The target is a helix-turn-helix domain-containing protein from Gammaproteobacteria. Its site spans two helical stretches and their adjoining loops, and the binder is an antibody Fv.

Target: MSNQESYLRLLSESGLTQAQSAELITAVTQRPCSVRTVRSWLADSTKPSARPCPDWAIAALTKGITELSNT

Starting binder: VH: QVQLQQSGAELVRPGTSVKMSCKAAGYTSTNQFIGWIKQRPGHGLEWIGDIEIEDGYTNYNEKFKVKATLTADTSSVTAYMQLSSLTSEDSAIYYCTRSRLGMPTYWGQGTLVTVSA VL: DIVMTQSPSSLAMSVGQKVTLSCKSSQSLLTEVLNLNWLAWYQQKPGQSPKMLVYFASKRASGVPDRFIGSGSGTDFTLTISSVQAEDLADYFCQQFFSFPRTFGAGTKLELK

Backbone model:
């Protein structure tokens, strides 16, 4: 499963929007992550704005979803 | 359980440096930030900065950027803070913290630093 | 820097009384996208490290008694202790983690009397 597919699955399963996922990644990594960056990771690979979704983004989003759910 | 074990109390002279440690027991993950907080009687709590253990990424309070240097050793899961050019204003208890979503959730026992001529 | 203002600075209460502590921030701590307020409350008993009581303004940390109730949004936040116990004698701090640098309020000292 590609990182793009993994990211989309995380959004679908968590109910988060792309904007919400960007804010959560920012909180986890303590580094800026804009919704524009998320959209670039999820863009069709044929578009000039497309960027590969990095492994660290999957790890950060997964951790954020887990920590948001925990007491 | 999450335990943060800090190094022991330090009695040091003005103008010297001190380096203290904070070991995060038995836990490894990405994006694990260890924060540092200064407490002096009558001055409350001041956030110094934090460091991500795996890659050494740091955030500093500008007030402390010259005074404090944060480092980490990934293999021992230990964060370090060095305070330079010590003065009596640096006499305090220094806590390390482990954060969740950027908030200090777990606190170490504190390291007392006393700067005395 | 976001300034965190706590009131009162100290408070003396009898066991069983309701206590309300105020924390105000110099700017909003609400991310509307997530609908979260980036505010935590800590308790520090004499000679001990701080302990988190409440995070995201209103969520109780694990193991924290039900009598500790966080509320508020934006710039105005409240920690309520519905029925004070003897073991609640401590300093109470709010802290914002909305932006860098992280900042704390000056604290409220709760005394029994």
């Amino acid at each position: 499963m590609s990182n793009q597919e993994s990211y989309l699955r995380l959004l679908s399963e968590s109910g988060l929007t792309q904007a919400q996922s960007a804010e959560l990644i920012t909180a986890v990594t303590q580094r800026p992550c804009s919704v524009r960056t998320v959209r670039s990771w999820l863009a069709d690979s044929t578009k000039p704005s497309a960027r590969p979704c990095p492994d660290w983004a999957i790890a950060a989003l997964t951790k954020g979803i887990t920590e948001l759910s925990n007491t | 359980q999450v335990q943060l074990q800090q190094s022991g109390a330090e009695l040091v002279r003005p103008g010297t440096s001190v380096k203290m440690s904070c070991k995060a027991a038995g836990y490894t993950s990405t994006n694990q930030f260890i924060g540092w907080i200064k407490q002096r009687p009558g001055h409350g709590l001041e956030w110094i900065g934090d460091i991500e253990i795996e890659d050494g990424y740091t955030n500093y309070n500008e007030k402390f950027k010259v005074k404090a240097t944060l480092t980490a050793d990934t293999s021992s899961v230990t964060a370090y803070m060095q305070l330079s050019s010590l003065t009596s204003e640096d006499s305090a208890i220094y806590y390390c913290t482990r954060s969740r979503l950027g908030m200090p959730t777990y606190w170490g026992q504190g390291t007392l630093v006393t700067v005395s001529a | 820097d976001i300034v965190m203002t706590q009131s009162p600075s100290s408070l003396a209460m009898s066991v069983g009384q309701k206590v309300t502590l105020s924390c105000k921030s110099s700017q909003s701590l609400l991310t509307e996208v997530l609908n979260l307020n980036w505010l935590a409350w800590y308790q520090q008993k004499p000679g001990q490290s701080p302990k988190m009581l409440v995070y995201f303004a209103s969520k109780r940390a694990s193991g924290v008694p039900d009598r500790f109730i966080g509320s508020g949004s934006g710039t105005d936040f409240t920690l309520t202790i519905s029925s004070v116990q003897a073991e609640d004698l401590a300093d109470y701090f709010c802290q914002q983690f909305f932006s860098f640098p992280r900042t704390f309020g000056a604290g409220t000292k709760l005394e029994l009397k």

All structures and binding effects here are computed predictions, not laboratory measurements. Binder residues are marked HC (heavy chain) or LC (light chain), numbered sequentially along each chain, and unmarked residues are the target's. Each variant is built on the current lead, initially the starting binder, and compared with it.

We begin with V to N at LC position 33, where valine lies against A19, Q20 and E23. With this swap in place, the target is predicted to be engaged far worse. No reliable pose emerges to explain why.

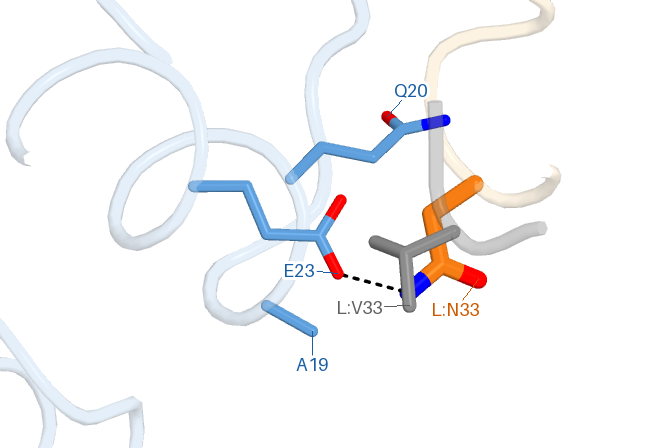
V (gray) to N (orange) at LC position 33, with target A19, Q20 and E23 in blue. Dashes in these pictures mark polar contacts in a single prediction; a bond that most other predictions lack is treated as absent in the text.

Next is R to L at HC position 100, where arginine rests on E67. Predicted binding goes down sharply, and the pose is uncertain. Leucine may lack the reach or polar tip to suit this acidic neighbor.

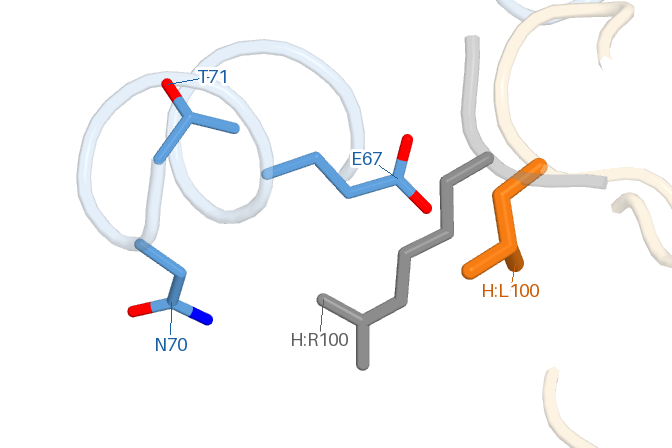
R to L at HC position 100, with E67, N70 and T71.

Consider Y to D at HC position 57, whose ring lies against R31. The swap is a large setback for modelled binding, with no dependable pose. A ring may suit this arginine better than a short acid does.

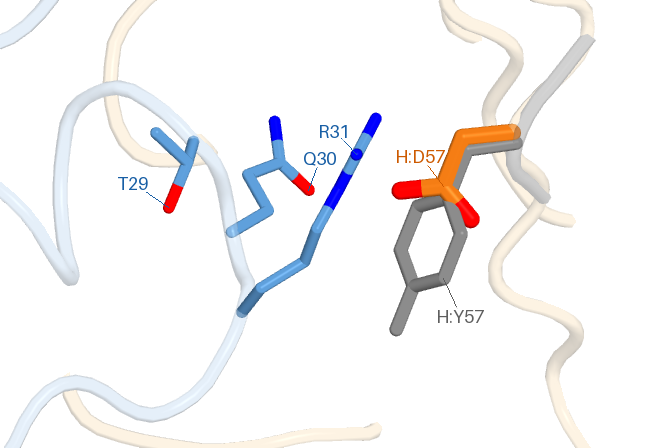
Y to D at HC position 57, overlaid on the earlier pose, with T29, Q30 and R31.

One variant combines N to W at HC position 31, R to K at HC position 100 and V to N at LC position 33. The old residues touch, respectively, V28, T29 and K63; E67; and A19, Q20 and E23. The target is predicted to be engaged better, and this becomes the current lead.

HC W31 spreads across V28, T29, W56, A60 and K63, plausibly burying a largely nonpolar patch, while HC K100 stays on E67. LC N33 adds hydrogen bonds to E23, as do LC T31 and the LC L34 backbone. No single swap can take the credit, and one of them fares badly alone.

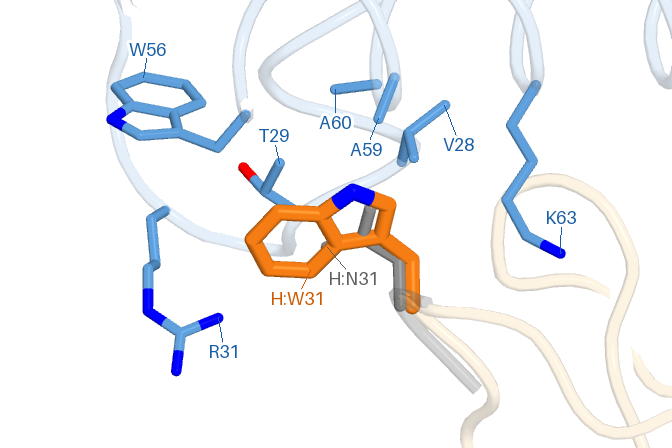
N to W at HC position 31, with V28, T29, W56, A60 and K63.

Now take D to E at HC position 55, N to S at HC position 59 and L to Y at HC position 101. The aspartate forms a salt bridge with R31, the asparagine hydrogen-bonds to Q30, and the leucine contacts L24, E67 and L68. Computed binding goes down. The pose shifts: HC E55 loses the bridge, HC S59 bonds to the Q30 backbone, and HC Y101 sits on A27, V28 and L68. The lost bridge or the bulkier ring could be responsible.

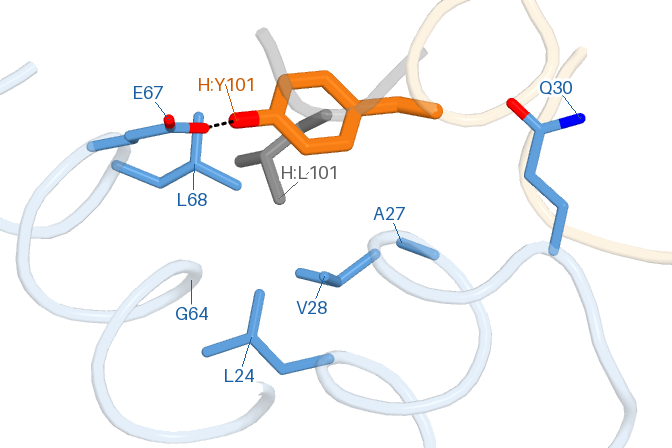
L to Y at HC position 101, with L24, A27, V28, E67 and L68.

Another variant joins W to N at HC position 31, N to V at LC position 33 and R to W at LC position 102. The outgoing residues cover the W56 patch, bond to E23 and graze Q30, respectively. Together the swaps are a large predicted setback. Without a trustworthy pose or separate tests, the reversions cannot be disentangled from the new tryptophan.

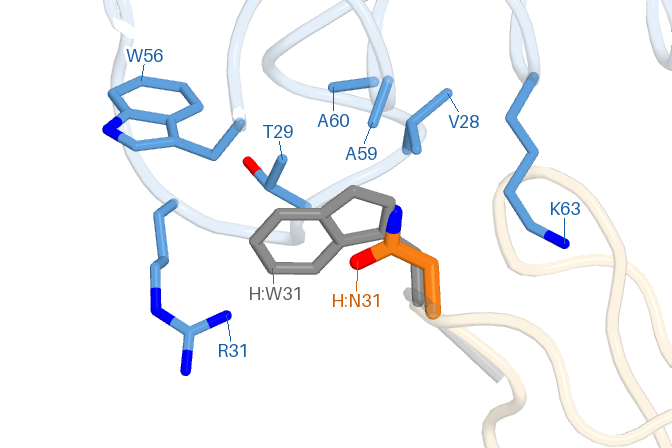
W to N at HC position 31, overlaid on the earlier pose, with V28, W56 and K63.

Y to D at HC position 57 returns on the current lead, again replacing the ring against R31. The target is predicted to be engaged far worse. Aspartate finds no lasting contact, the pose moves, and HC W31 loses A60 and K63. The ring probably helps position the wider interface.

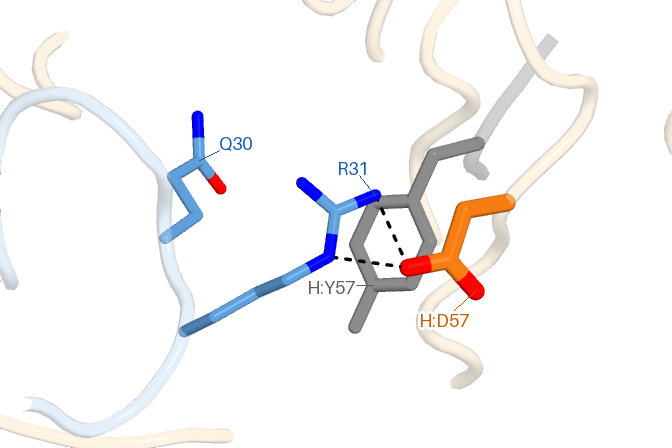
Y to D at HC position 57, with Q30 and R31.

N to E at HC position 59 replaces a hydrogen-bond partner of Q30. Modelled binding drops. Glutamate only brushes Q30, and some light-chain bonds to E23 vanish. Being longer and unable to donate a hydrogen bond, it may fit less well.

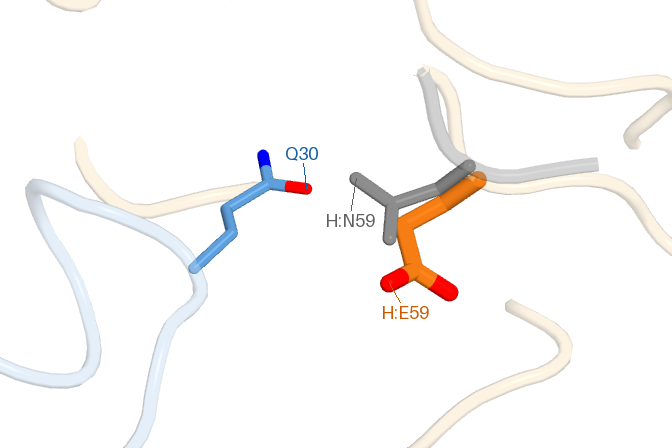
N to E at HC position 59, with Q30.

T to S at LC position 31 alters a residue that both leans on E23 and hydrogen-bonds to it. The swap is a predicted improvement and is carried forward. Serine keeps the bond without the packing, suggesting that the hydroxyl is the useful part.

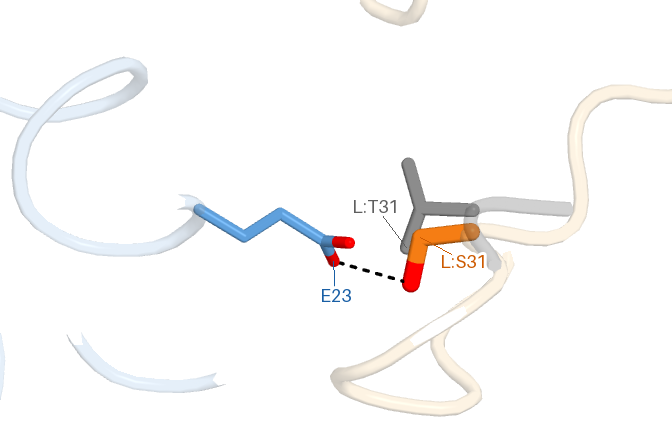
T to S at LC position 31, with E23.

Next come S to N at HC position 29, L to I at LC position 34 and K to R at LC position 59. The serine grazes K63 and the lysine L68, while the leucine contacts Q20, E23 and L24. The target is expected to be engaged worse. HC N29 has no stable contact, LC R59 bonds to the L68 backbone, and LC I34 loses L24 and a backbone bond to E23. Those losses may contribute.

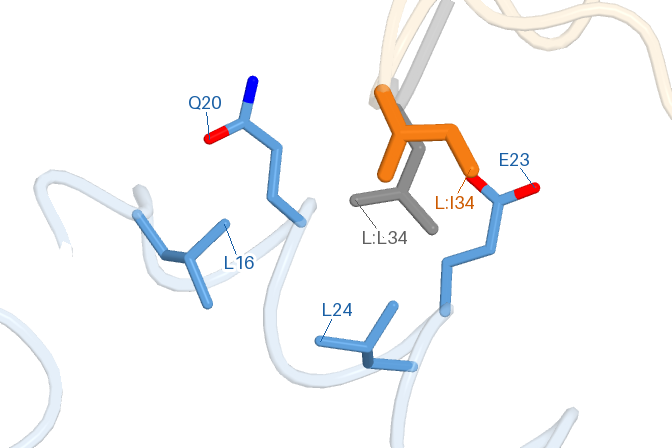
L to I at LC position 34, with Q20, E23 and L24.

K to R at HC position 100 restores the original residue where lysine meets E67. Predicted binding stays about level, and the lead keeps lysine. Arginine makes the same contact, so either long, positive side chain seems adequate.

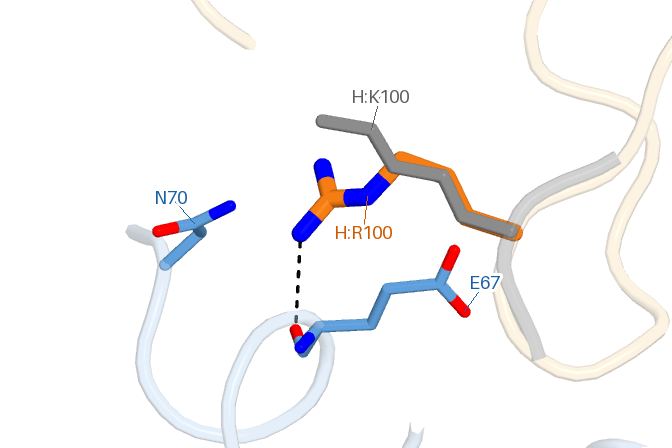
K to R at HC position 100, with E67 and N70.

L to I at LC position 34 now comes alone, replacing the leucine on Q20, E23 and L24. It is a large setback for computed binding. Isoleucine again loses L24, and both it and LC N33 lose backbone bonds to E23. Branching close to the backbone may disturb how this loop sits.

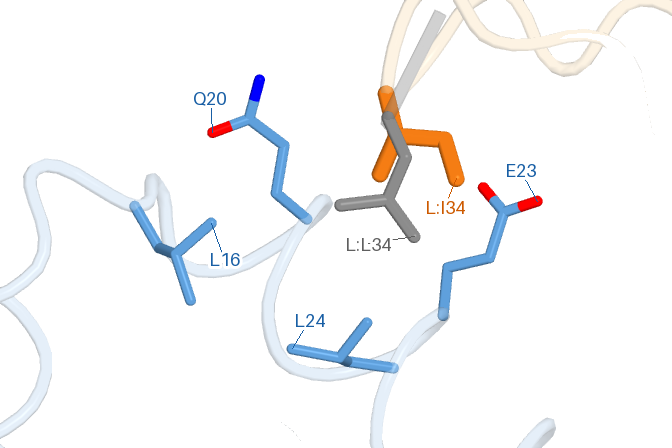
L to I at LC position 34, with L16, Q20, E23 and L24.

K to I at LC position 59 changes a residue that only skims L68. The target is predicted to be engaged about as well, so the lead stands. Isoleucine makes no steady contact, suggesting that this position contributes little.

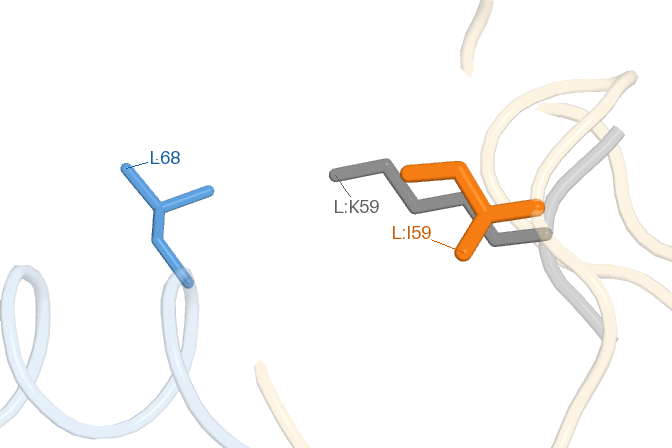
K to I at LC position 59, with L68.

Y to H at HC position 57 exchanges the ring lying on R31. Modelled binding stays roughly put, and tyrosine is retained. Histidine also rests on R31, supporting the idea that a flat ring is what matters.

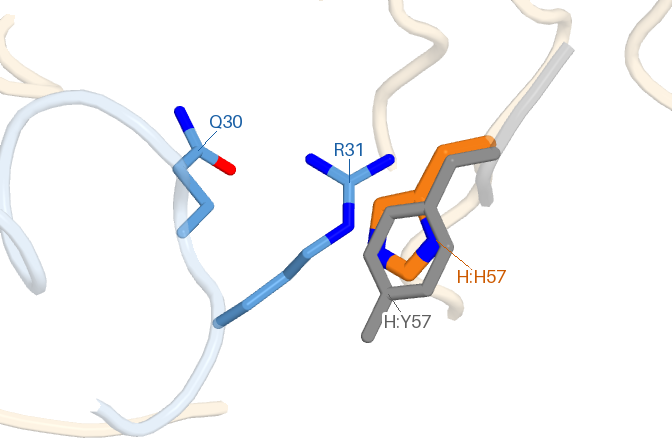
Y to H at HC position 57, with Q30 and R31.

F to A at LC position 97 trims a residue with no stable target contact. The swap improves predicted binding and joins the lead. Alanine makes no steady contact either, but HC Y57 gains a bond to the Q30 backbone, HC K100 reaches T71 and HC L101 reaches A27. Meanwhile LC N33 and LC L34 lose backbone bonds to E23, and LC L34 leaves L24. Removing bulk may let the loops resettle. Notice that the same losses accompany LC I34, so they cannot fully explain its result.

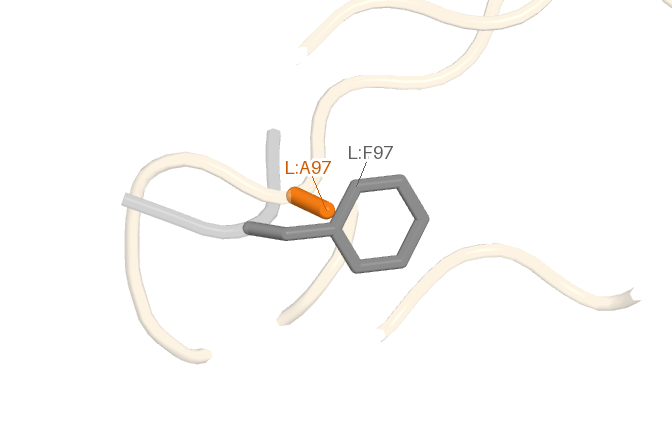
F to A at LC position 97, with no target residue near enough to draw.

L to G at HC position 101 removes a side chain touching L24, A27, V28, E67 and L68. Computed binding falls. Glycine scarcely reaches A27, Q30 and L68, probably leaving the hydrophobic surface between the helices uncovered.

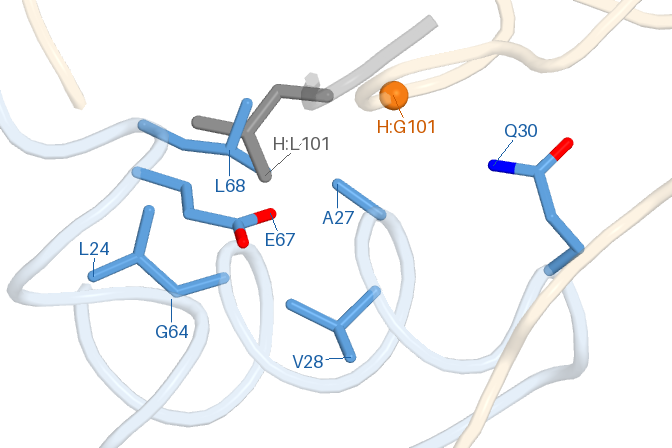
L to G at HC position 101, with L24, A27, V28, E67 and L68.

K to Y at HC position 100 replaces a lysine that contacts E67 and T71 and bonds to the N70 backbone. The target is predicted to be engaged about equally, and lysine stays. Tyrosine keeps E67 and T71 without the N70 bond, so positive charge appears dispensable.

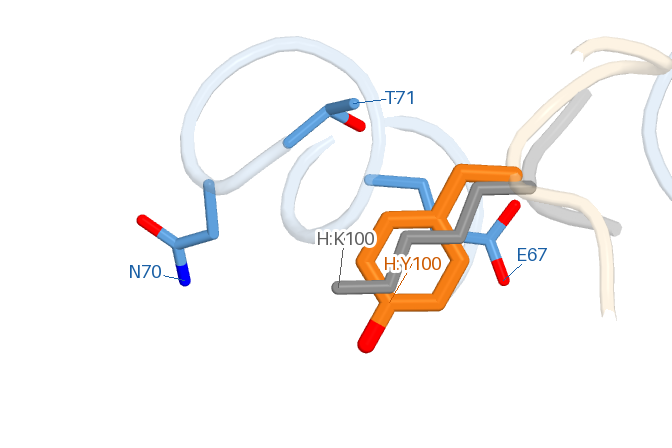
K to Y at HC position 100, with E67, N70 and T71.

The best design overall carries HC W31, HC K100, LC S31, LC N33 and LC A97. It is predicted to bind far better than the starting binder, with a confidently modelled interface.

Final binder: VH: QVQLQQSGAELVRPGTSVKMSCKAAGYTSTWQFIGWIKQRPGHGLEWIGDIEIEDGYTNYNEKFKVKATLTADTSSVTAYMQLSSLTSEDSAIYYCTRSKLGMPTYWGQGTLVTVSA VL: DIVMTQSPSSLAMSVGQKVTLSCKSSQSLLSENLNLNWLAWYQQKPGQSPKMLVYFASKRASGVPDRFIGSGSGTDFTLTISSVQAEDLADYFCQQAFSFPRTFGAGTKLELK

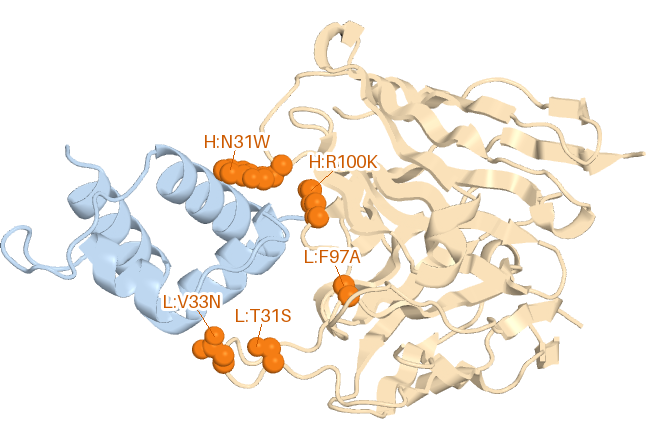
The final complex, with the target pale blue, the binder pale orange and side chains changed from the start as orange spheres.

What does this target want? The predictions favor hydrophobic cover for its helices: leucine at HC position 101 against L24, A27, V28 and L68, and probably tryptophan at HC position 31 on the W56 patch, although that swap is never tested alone. Around Q30 and R31, they favor a ring at HC position 57 and asparagine at HC position 59, with HC D50 bonding to Q30 and HC E52 and HC D55 pairing with R31.

Near E23, they favor serine at LC position 31 and leucine at LC position 34, with asparagine at LC position 33 supported only alongside its companion heavy-chain swaps. HC position 100 accepts long, polar-tipped side chains against E67, and alanine at LC position 97 seems to help indirectly. The swaps to avoid, on these predictions, are aspartate at HC position 57, glutamate at HC position 59, leucine at HC position 100, glycine at HC position 101 and isoleucine at LC position 34.